Side-chain replacements in a nanobody directed at a NifU family protein

The target was the SUF system NifU family Fe-S cluster assembly protein from Silvanigrellales.

Target sequence: MTNGLKSSQSVELNALYQEVIVDHSKNPRFKSKNMPCRFCQEGKNPLCGDNITIYCQVEMKENIPNLSVGFDGTGCSISQASASIMCNSMQSVTLAEARNLITEAEKIYTGIIQVNSDDLEQDIEALHGVSKFPVRVKCAALAWKTLSLLLNENFDEAGVPKQGCDKLTNCAQSPLNKRKLKIVSTEN

Starting nanobody (both chains numbered sequentially, without an antibody scheme): QVKLEESGGGLVQAGGSLRLSCAASERPEGLLYMAWFRQAPGAEREFVAVIRWSGGNTYYADSVKGRFTISRDNAKVTVYLQMNNLKREDTAVYFCAVSESLTGLRSPEAYKYWGQGTQVTVSS

Predicted structure:
């Protein structure tokens, strides 16, 4: 009985997750070529051929950095949907909030925590639908691992943003910024 | 040290309105959500409403949908609960809370910081 009820709720929840994934893959949020940004980071999933670039704008609000994240790239529908979901959740957030979101999202798409039907009010929860499929987990993880590296490389331990493209006209178009980018790989 | 202080509770006639406020002494590190819960005598703490701090998305318990509105003021680090068309069943101590979690938001276990509560009493 208990398993039957959970299985029925799981089937309905998985269908809802599929709708959210399809929507984000077909209608990506904050996806733009050469988005103006303070920092950017490239990431690749070599097994699936996924290649994304994460863009991060920084706005100081009362001396606290607030991040807004965008992306561009190509890849499977899961990697594109995950990037879209991530960027949609990362608008005007503090560094601490961004790091918390990255950690919590990882628990969801790896299946470490169970997402309850009563909490399906956030698009990020739809990433739980990939947790049973290791290849799909790698596709979902790409955007989040890429942003994590971006944050680790471009903010000091006190959370102060390092020098980026703000002294250059457009970070996404700067040859210097592109040459300094590390490539995130989901195979390591 | 983050402290949450609720205000705006009181006695009100059925059908009336109240507006609750909850001010944080400082912006909690990792703040994702602020919420209102309520607890009637002899009952468990019950979810009322939650707002995503960035972006402003809101979610409500079915029992209050259409009557209650949660909102926030970023600059003051303050969350509000506008309660309209109050019913006797809304009588409770109302608590505000802060979560750093993405899931389980209807459950008190997802919340790290809590206020002391403010009493709302609805007379018939």

All structures and outcomes described here were computed, and none reflects a measured affinity.

1. The first round replaced R with G at nanobody position 106, in CDR3, and the predicted effect was negative. R106 had rested against the target's D118 and hydrogen-bonded to its backbone, whereas the variant could not be placed with confidence. Glycine removes a long, positive side chain from an acidic loop and makes the backbone more flexible, and either change may have contributed.

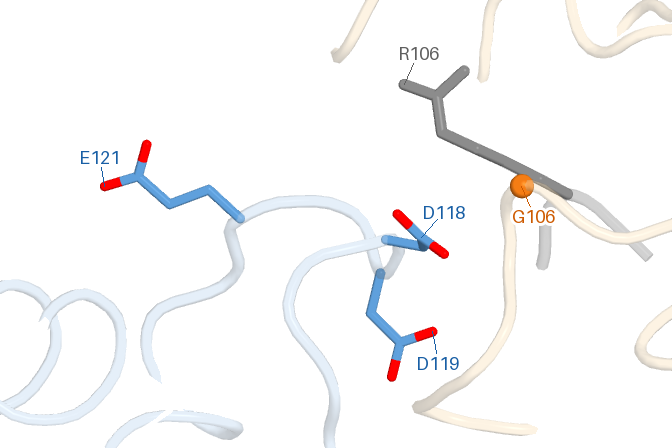
R to G at position 106 near target D118, D119 and E121, with the old side chain in gray, the new one in orange and target residues in blue. Each close-up shows one of several predicted models, with close polar atoms joined by dashes; a bond that most other predictions lack is treated as absent in the text.

2. Replacing L with I at position 31 (CDR1) and G with H at position 104 (CDR3) improved the modelled interface. Residue 31 only grazed the target's E97 in either form. G104 had made a backbone hydrogen bond to target D119, while H104 bonded to the backbone of Q114 and lay against N116. Elsewhere, the nanobody's Y33 stopped packing against target Q122. The polar ring plausibly suited this loop, although the replacements were not separated. Both entered the parent sequence, the best design so far.

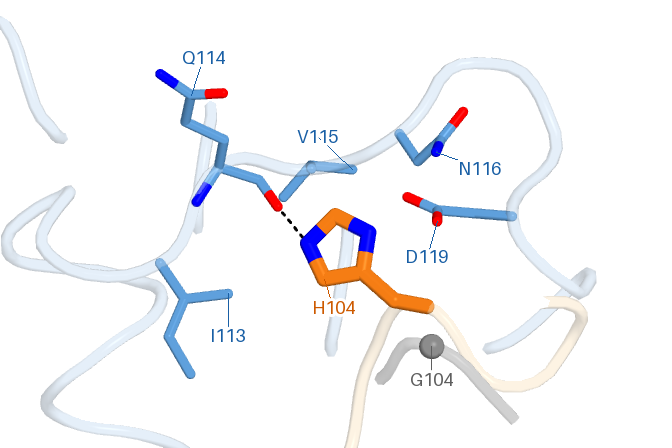
G to H at position 104, with target I113, Q114, V115, N116 and D119.

3. G to Y at position 30 and L to R at position 32, both in CDR1, were strongly disfavored by the calculation. In the parent, the backbone of G30 hydrogen-bonded to target N100, and L32 packed against target L101. No reliable arrangement emerged for the variant. Tyrosine may have crowded a close backbone approach, or arginine may have brought charge into a hydrophobic contact.

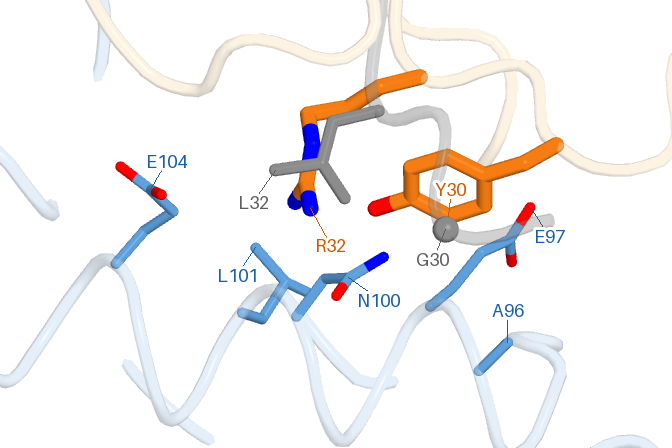
L to R at position 32 and G to Y at position 30, with target A96, E97, N100, L101 and E104.

4. With G to E at position 30 and S to L at position 101 (CDR3), computed binding went down sharply. G30 had supplied the backbone bond to target N100, S101 had only brushed target E104, and the new complex was too uncertain to interpret. An acidic side chain could be unwelcome beside this acidic helix, but the bulkier leucine could also have been responsible.

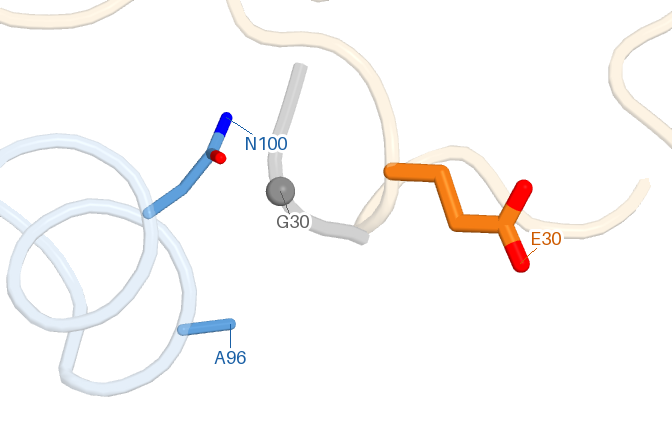
G to E at position 30, laid onto the earlier design's pose, with target A96 and N100.

5. Y to R at position 59, in CDR2, left predicted binding essentially unchanged. Y59 had packed against target L120 and E121 and bonded to the E121 backbone; arginine kept only the L120 contact. The nanobody's Y33 and N57 also reached L120, and H104 gained a backbone bond to D119. Against this, Y33 and L102 lost their bonds to target Q122, and L102 moved off target L101. Gains and losses apparently cancelled, and the parent sequence was retained.

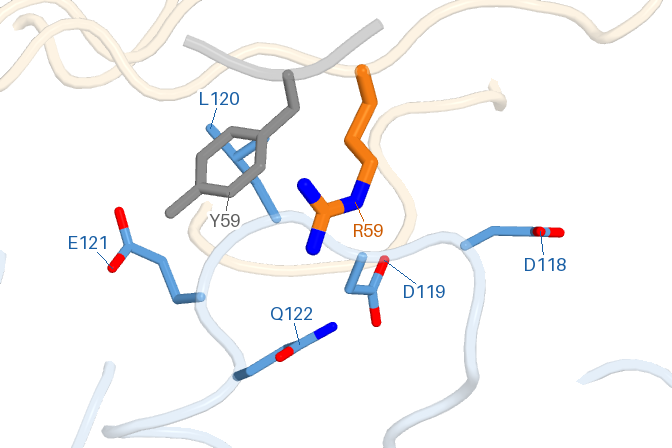
Y to R at position 59, with target D118, D119, L120, E121 and Q122.

6. This round combined E to T at position 100 with L to F at position 102, both in CDR3, and the modelled interface deteriorated greatly. The backbone of E100 had bonded to target N100. L102 had nestled among target L101, E104, I108 and I124, with a backbone bond to Q122. The variant's position on the target was unresolved. A rigid aromatic ring might not fit a site that accommodated leucine, though this round alone could not assign the loss.

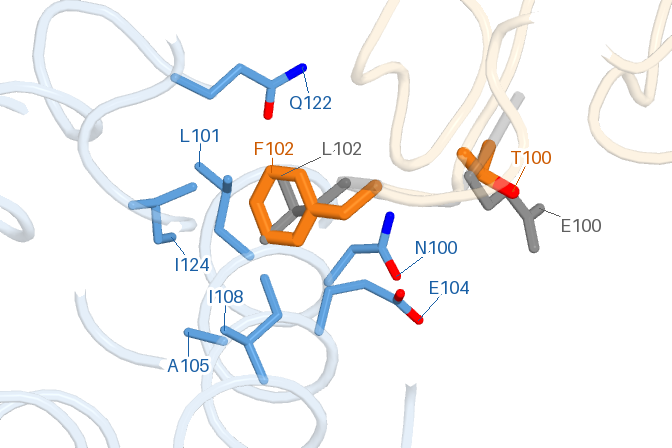
L to F at position 102 and E to T at position 100, with target N100, L101, E104, A105, I108, Q122 and I124.

7. R to Q at position 27 (CDR1), together with L to F at position 32, was predicted to impair binding severely. In this parent R27 made only glancing contact with target T94, while L32 lay against target L101. The pair yielded no trustworthy model of the complex. Extra bulk at position 32 was one possible cause, and the loss of positive charge near the target's E97 another.

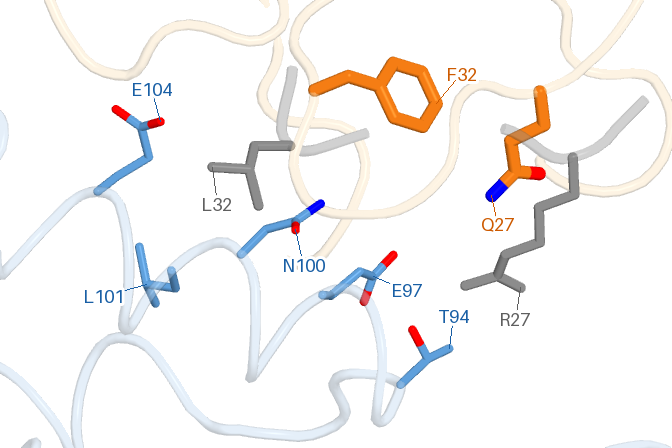
L to F at position 32 and R to Q at position 27, with target T94, E97, N100, L101 and E104.

8. The calculation favored Y to R at position 33 (CDR1) combined with Y to M at position 59. Y33 had hydrogen-bonded to target Q122, but R33 found no persistent partner. M59 still packed against target E121, without tyrosine's backbone bond or L120 contact. The nanobody's R52 gained a bond to Q122 and lost one to the S89 backbone, S54 lost its bond to E97, and the L102 backbone switched from Q122 to target E104. These contacts did not clearly explain the gain, though added positive charge may have suited the acidic surface. Both replacements were carried forward.

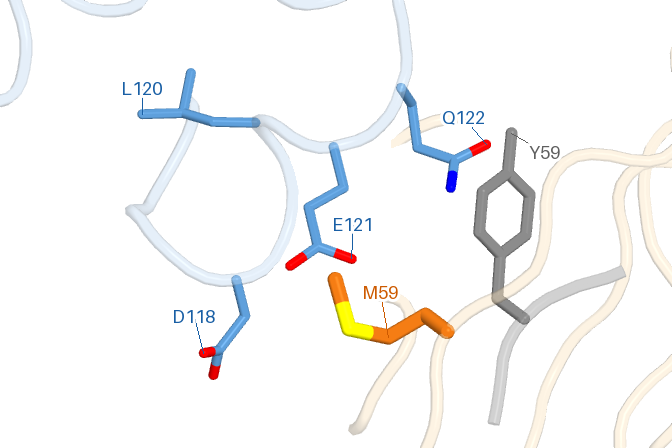
Y to M at position 59, with target D118, L120, E121 and Q122.

9. For R to S at position 27 with L to R at position 102, the predicted effect was strongly negative. R27 had by now formed a salt bridge with target E97, and L102 still occupied the site lined by target L101, E104, I108 and I124. The variant had no dependable pose. Serine could not reproduce the salt bridge, and arginine would put charge among mostly hydrophobic neighbours, so either might have been costly.

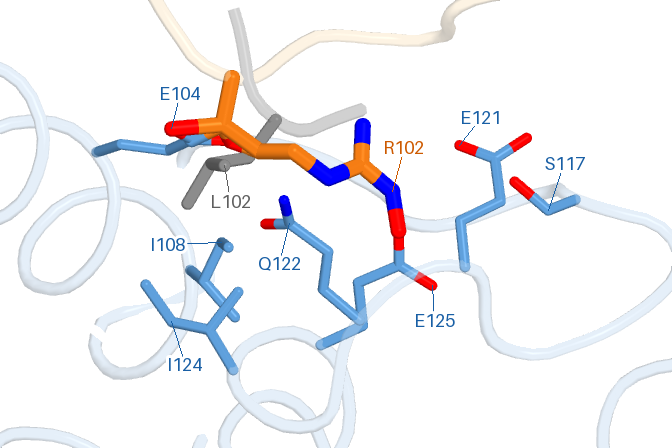
L to R at position 102, with target E104, I108, S117, E121, Q122, I124 and E125.

10. G to R at position 30 and S to D at position 54 (CDR2) sent computed binding far down. The parent's G30 bonded to target N100 and its S54 to the backbone of target S89; the variant could not be docked convincingly. Aspartate cannot normally donate a hydrogen bond as serine does. Aromatic, acidic and basic residues had now all accompanied losses at position 30, suggesting a lack of room, although each came with another replacement.

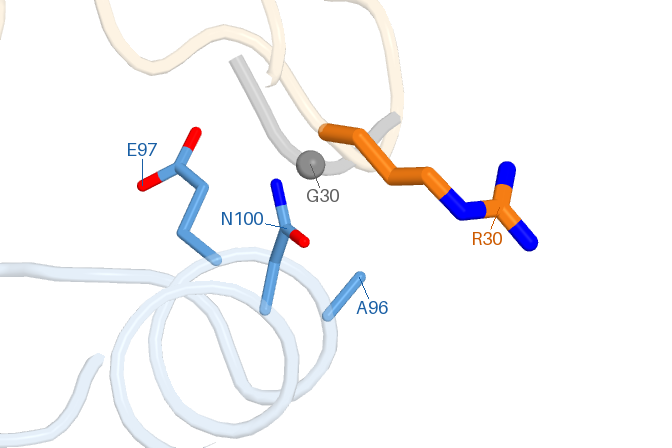
G to R at position 30, laid onto the earlier design's pose, with target A96, E97 and N100.

11. The modelled interface deteriorated markedly with R to H at position 27 and I to D at position 31. Both parent residues had engaged target E97, R27 through a salt bridge and I31 through packing, and the variant's contacts could not be established. Histidine is shorter than arginine and mostly uncharged, while aspartate would set a negative charge beside E97, so the pair probably turned attraction into repulsion.

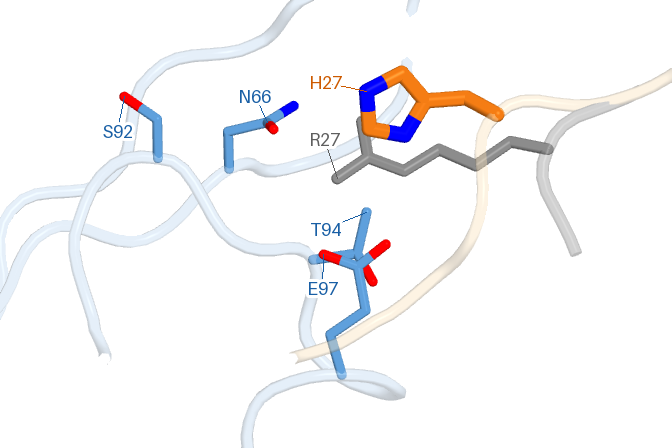
R to H at position 27, laid onto the earlier design's pose, with target N66, S92, T94 and E97.

12. E to T at position 100, made alone, was predicted to improve binding. Threonine preserved the backbone bond to target N100. The nanobody's R27 gained packing on T94 and S54 bonded to the Q91 backbone, while E29 drew away from A96. Removing a negative charge near an acidic target may have helped. The result also pointed to F102 as the likelier cause of the loss in round 6, although the parent had since changed. T100 joined the parent sequence.

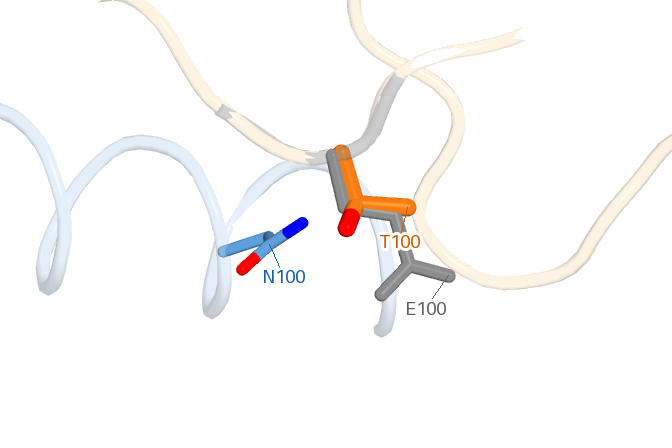
E to T at position 100, with target N100.

13. L to A at position 32 had a large negative predicted effect. L32 had spread across target N100, L101 and E104, and with alanine the complex was no longer modelled with any assurance. This isolated replacement showed that the leucine side chain mattered, presumably because a methyl group was too small to cover that face of the helix.

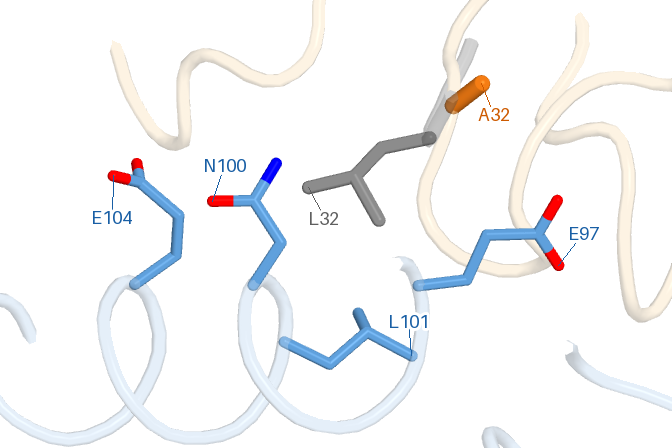
L to A at position 32, laid onto the earlier design's pose, with target E97, N100, L101 and E104.

14. H to R at position 104 was disfavored by the calculation. The backbone of H104 had hydrogen-bonded to target D119, which R104 scarcely reached, and renewed packing of the nanobody's E29 against target A96 did not compensate. Despite the nearby acid, no salt bridge appeared, suggesting that local fit counted for more here than charge.

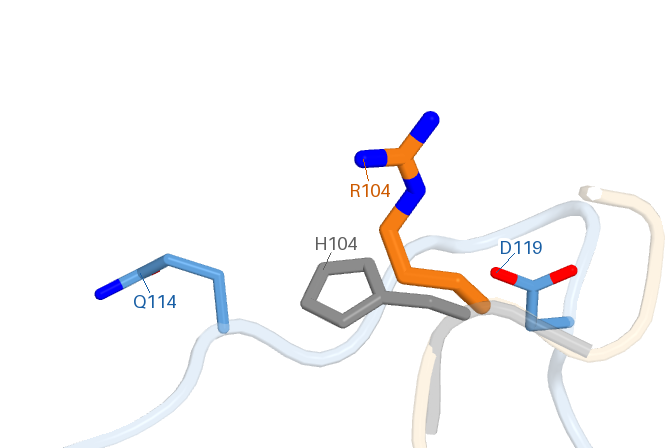
H to R at position 104, with target Q114 and D119.

15. When E to Q at position 29 (CDR1) was paired with I to L at position 31, computed binding fell steeply. Q29 packed against target A96, which E29 had only skimmed, and L31 lay against target E97 as I31 had. The contacts did not account for so large a loss, and neither replacement could be singled out.

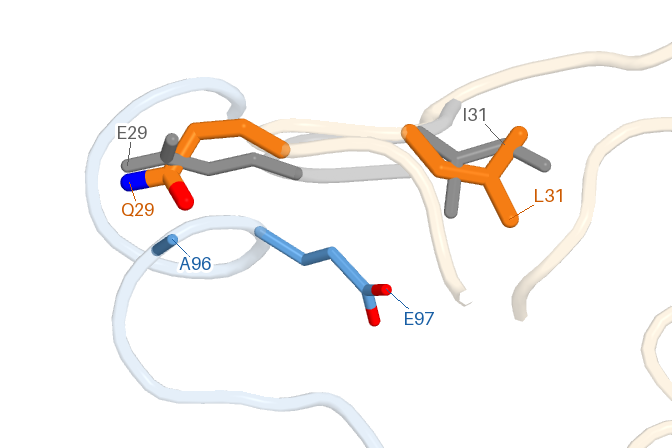
I to L at position 31 and E to Q at position 29, with target A96 and E97.

16. M to Y at position 59 had a positive predicted effect. M59 had lain along target D118, D119, L120 and E121 without hydrogen bonding. Tyrosine packed against D118 and E121 and bonded to D118, which the nanobody's L105 now also contacted. A ring bearing a hydroxyl donor seemed to suit this acidic stretch better. The reversion was kept, and it suggested that the gain in round 8 owed more to R33 than to M59.

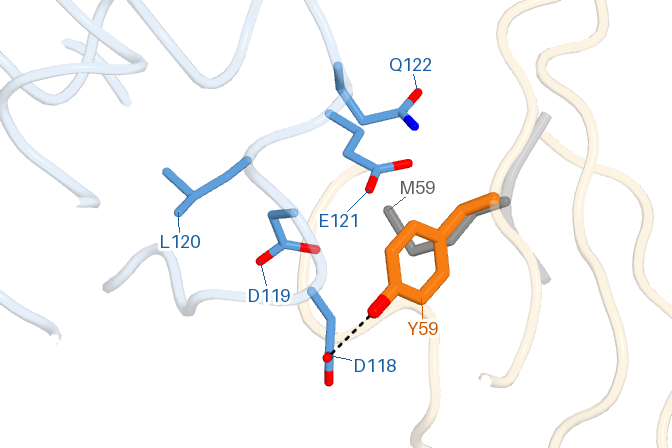
M to Y at position 59, with target D118, D119, L120, E121 and Q122.

The best design overall came from round 16 and carried I31, R33, T100 and H104 as its differences from the start. It had a confidently modelled interface and was predicted to bind far better than the starting nanobody.

Final sequence: QVKLEESGGGLVQAGGSLRLSCAASERPEGILRMAWFRQAPGAEREFVAVIRWSGGNTYYADSVKGRFTISRDNAKVTVYLQMNNLKREDTAVYFCAVSTSLTHLRSPEAYKYWGQGTQVTVSS

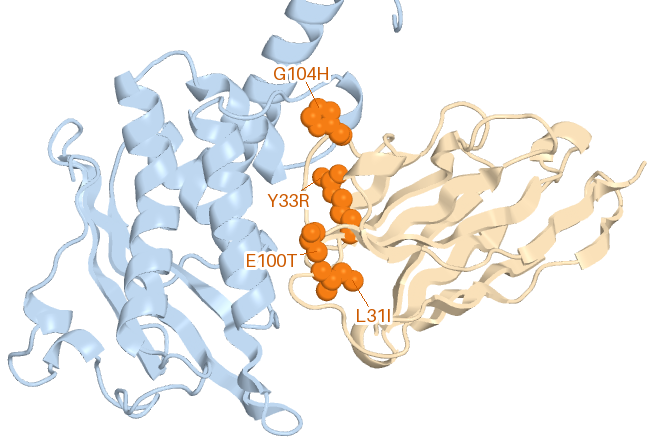
The whole final complex, with the target in pale blue, the nanobody in pale orange and side chains that differ from the start as orange spheres.

The predictions favored a binder with closely fitted aliphatic side chains on the target's helical face. Nanobody L32 covered target N100 and L101, and L102 sat among L101, E104, I108 and I124, with T103 alongside on I108 and I113. Nanobody G30 and T100 held target N100 through their backbones, and I31 rested on E97.

Around this core, the calculations favored positive charges and hydrogen-bond donors. Nanobody R27 paired with target E97, R52 with D123 and E125, and R106 with D118. Y59 also bonded to D118, S54 to the S89 backbone, and H104 packed on I113 while its backbone bonded to D119.

The clearest things to avoid, each disfavored on its own, were alanine at nanobody position 32, glycine at 106 and arginine at 104; threonine was also preferred to glutamate at 100, and tyrosine to methionine at 59. Paired replacements argued more tentatively against aromatic or charged residues at 32 and 102, bulky side chains at 30, acids at 31 and 54, the combination of Q29 with L31, and giving up the arginine at 27.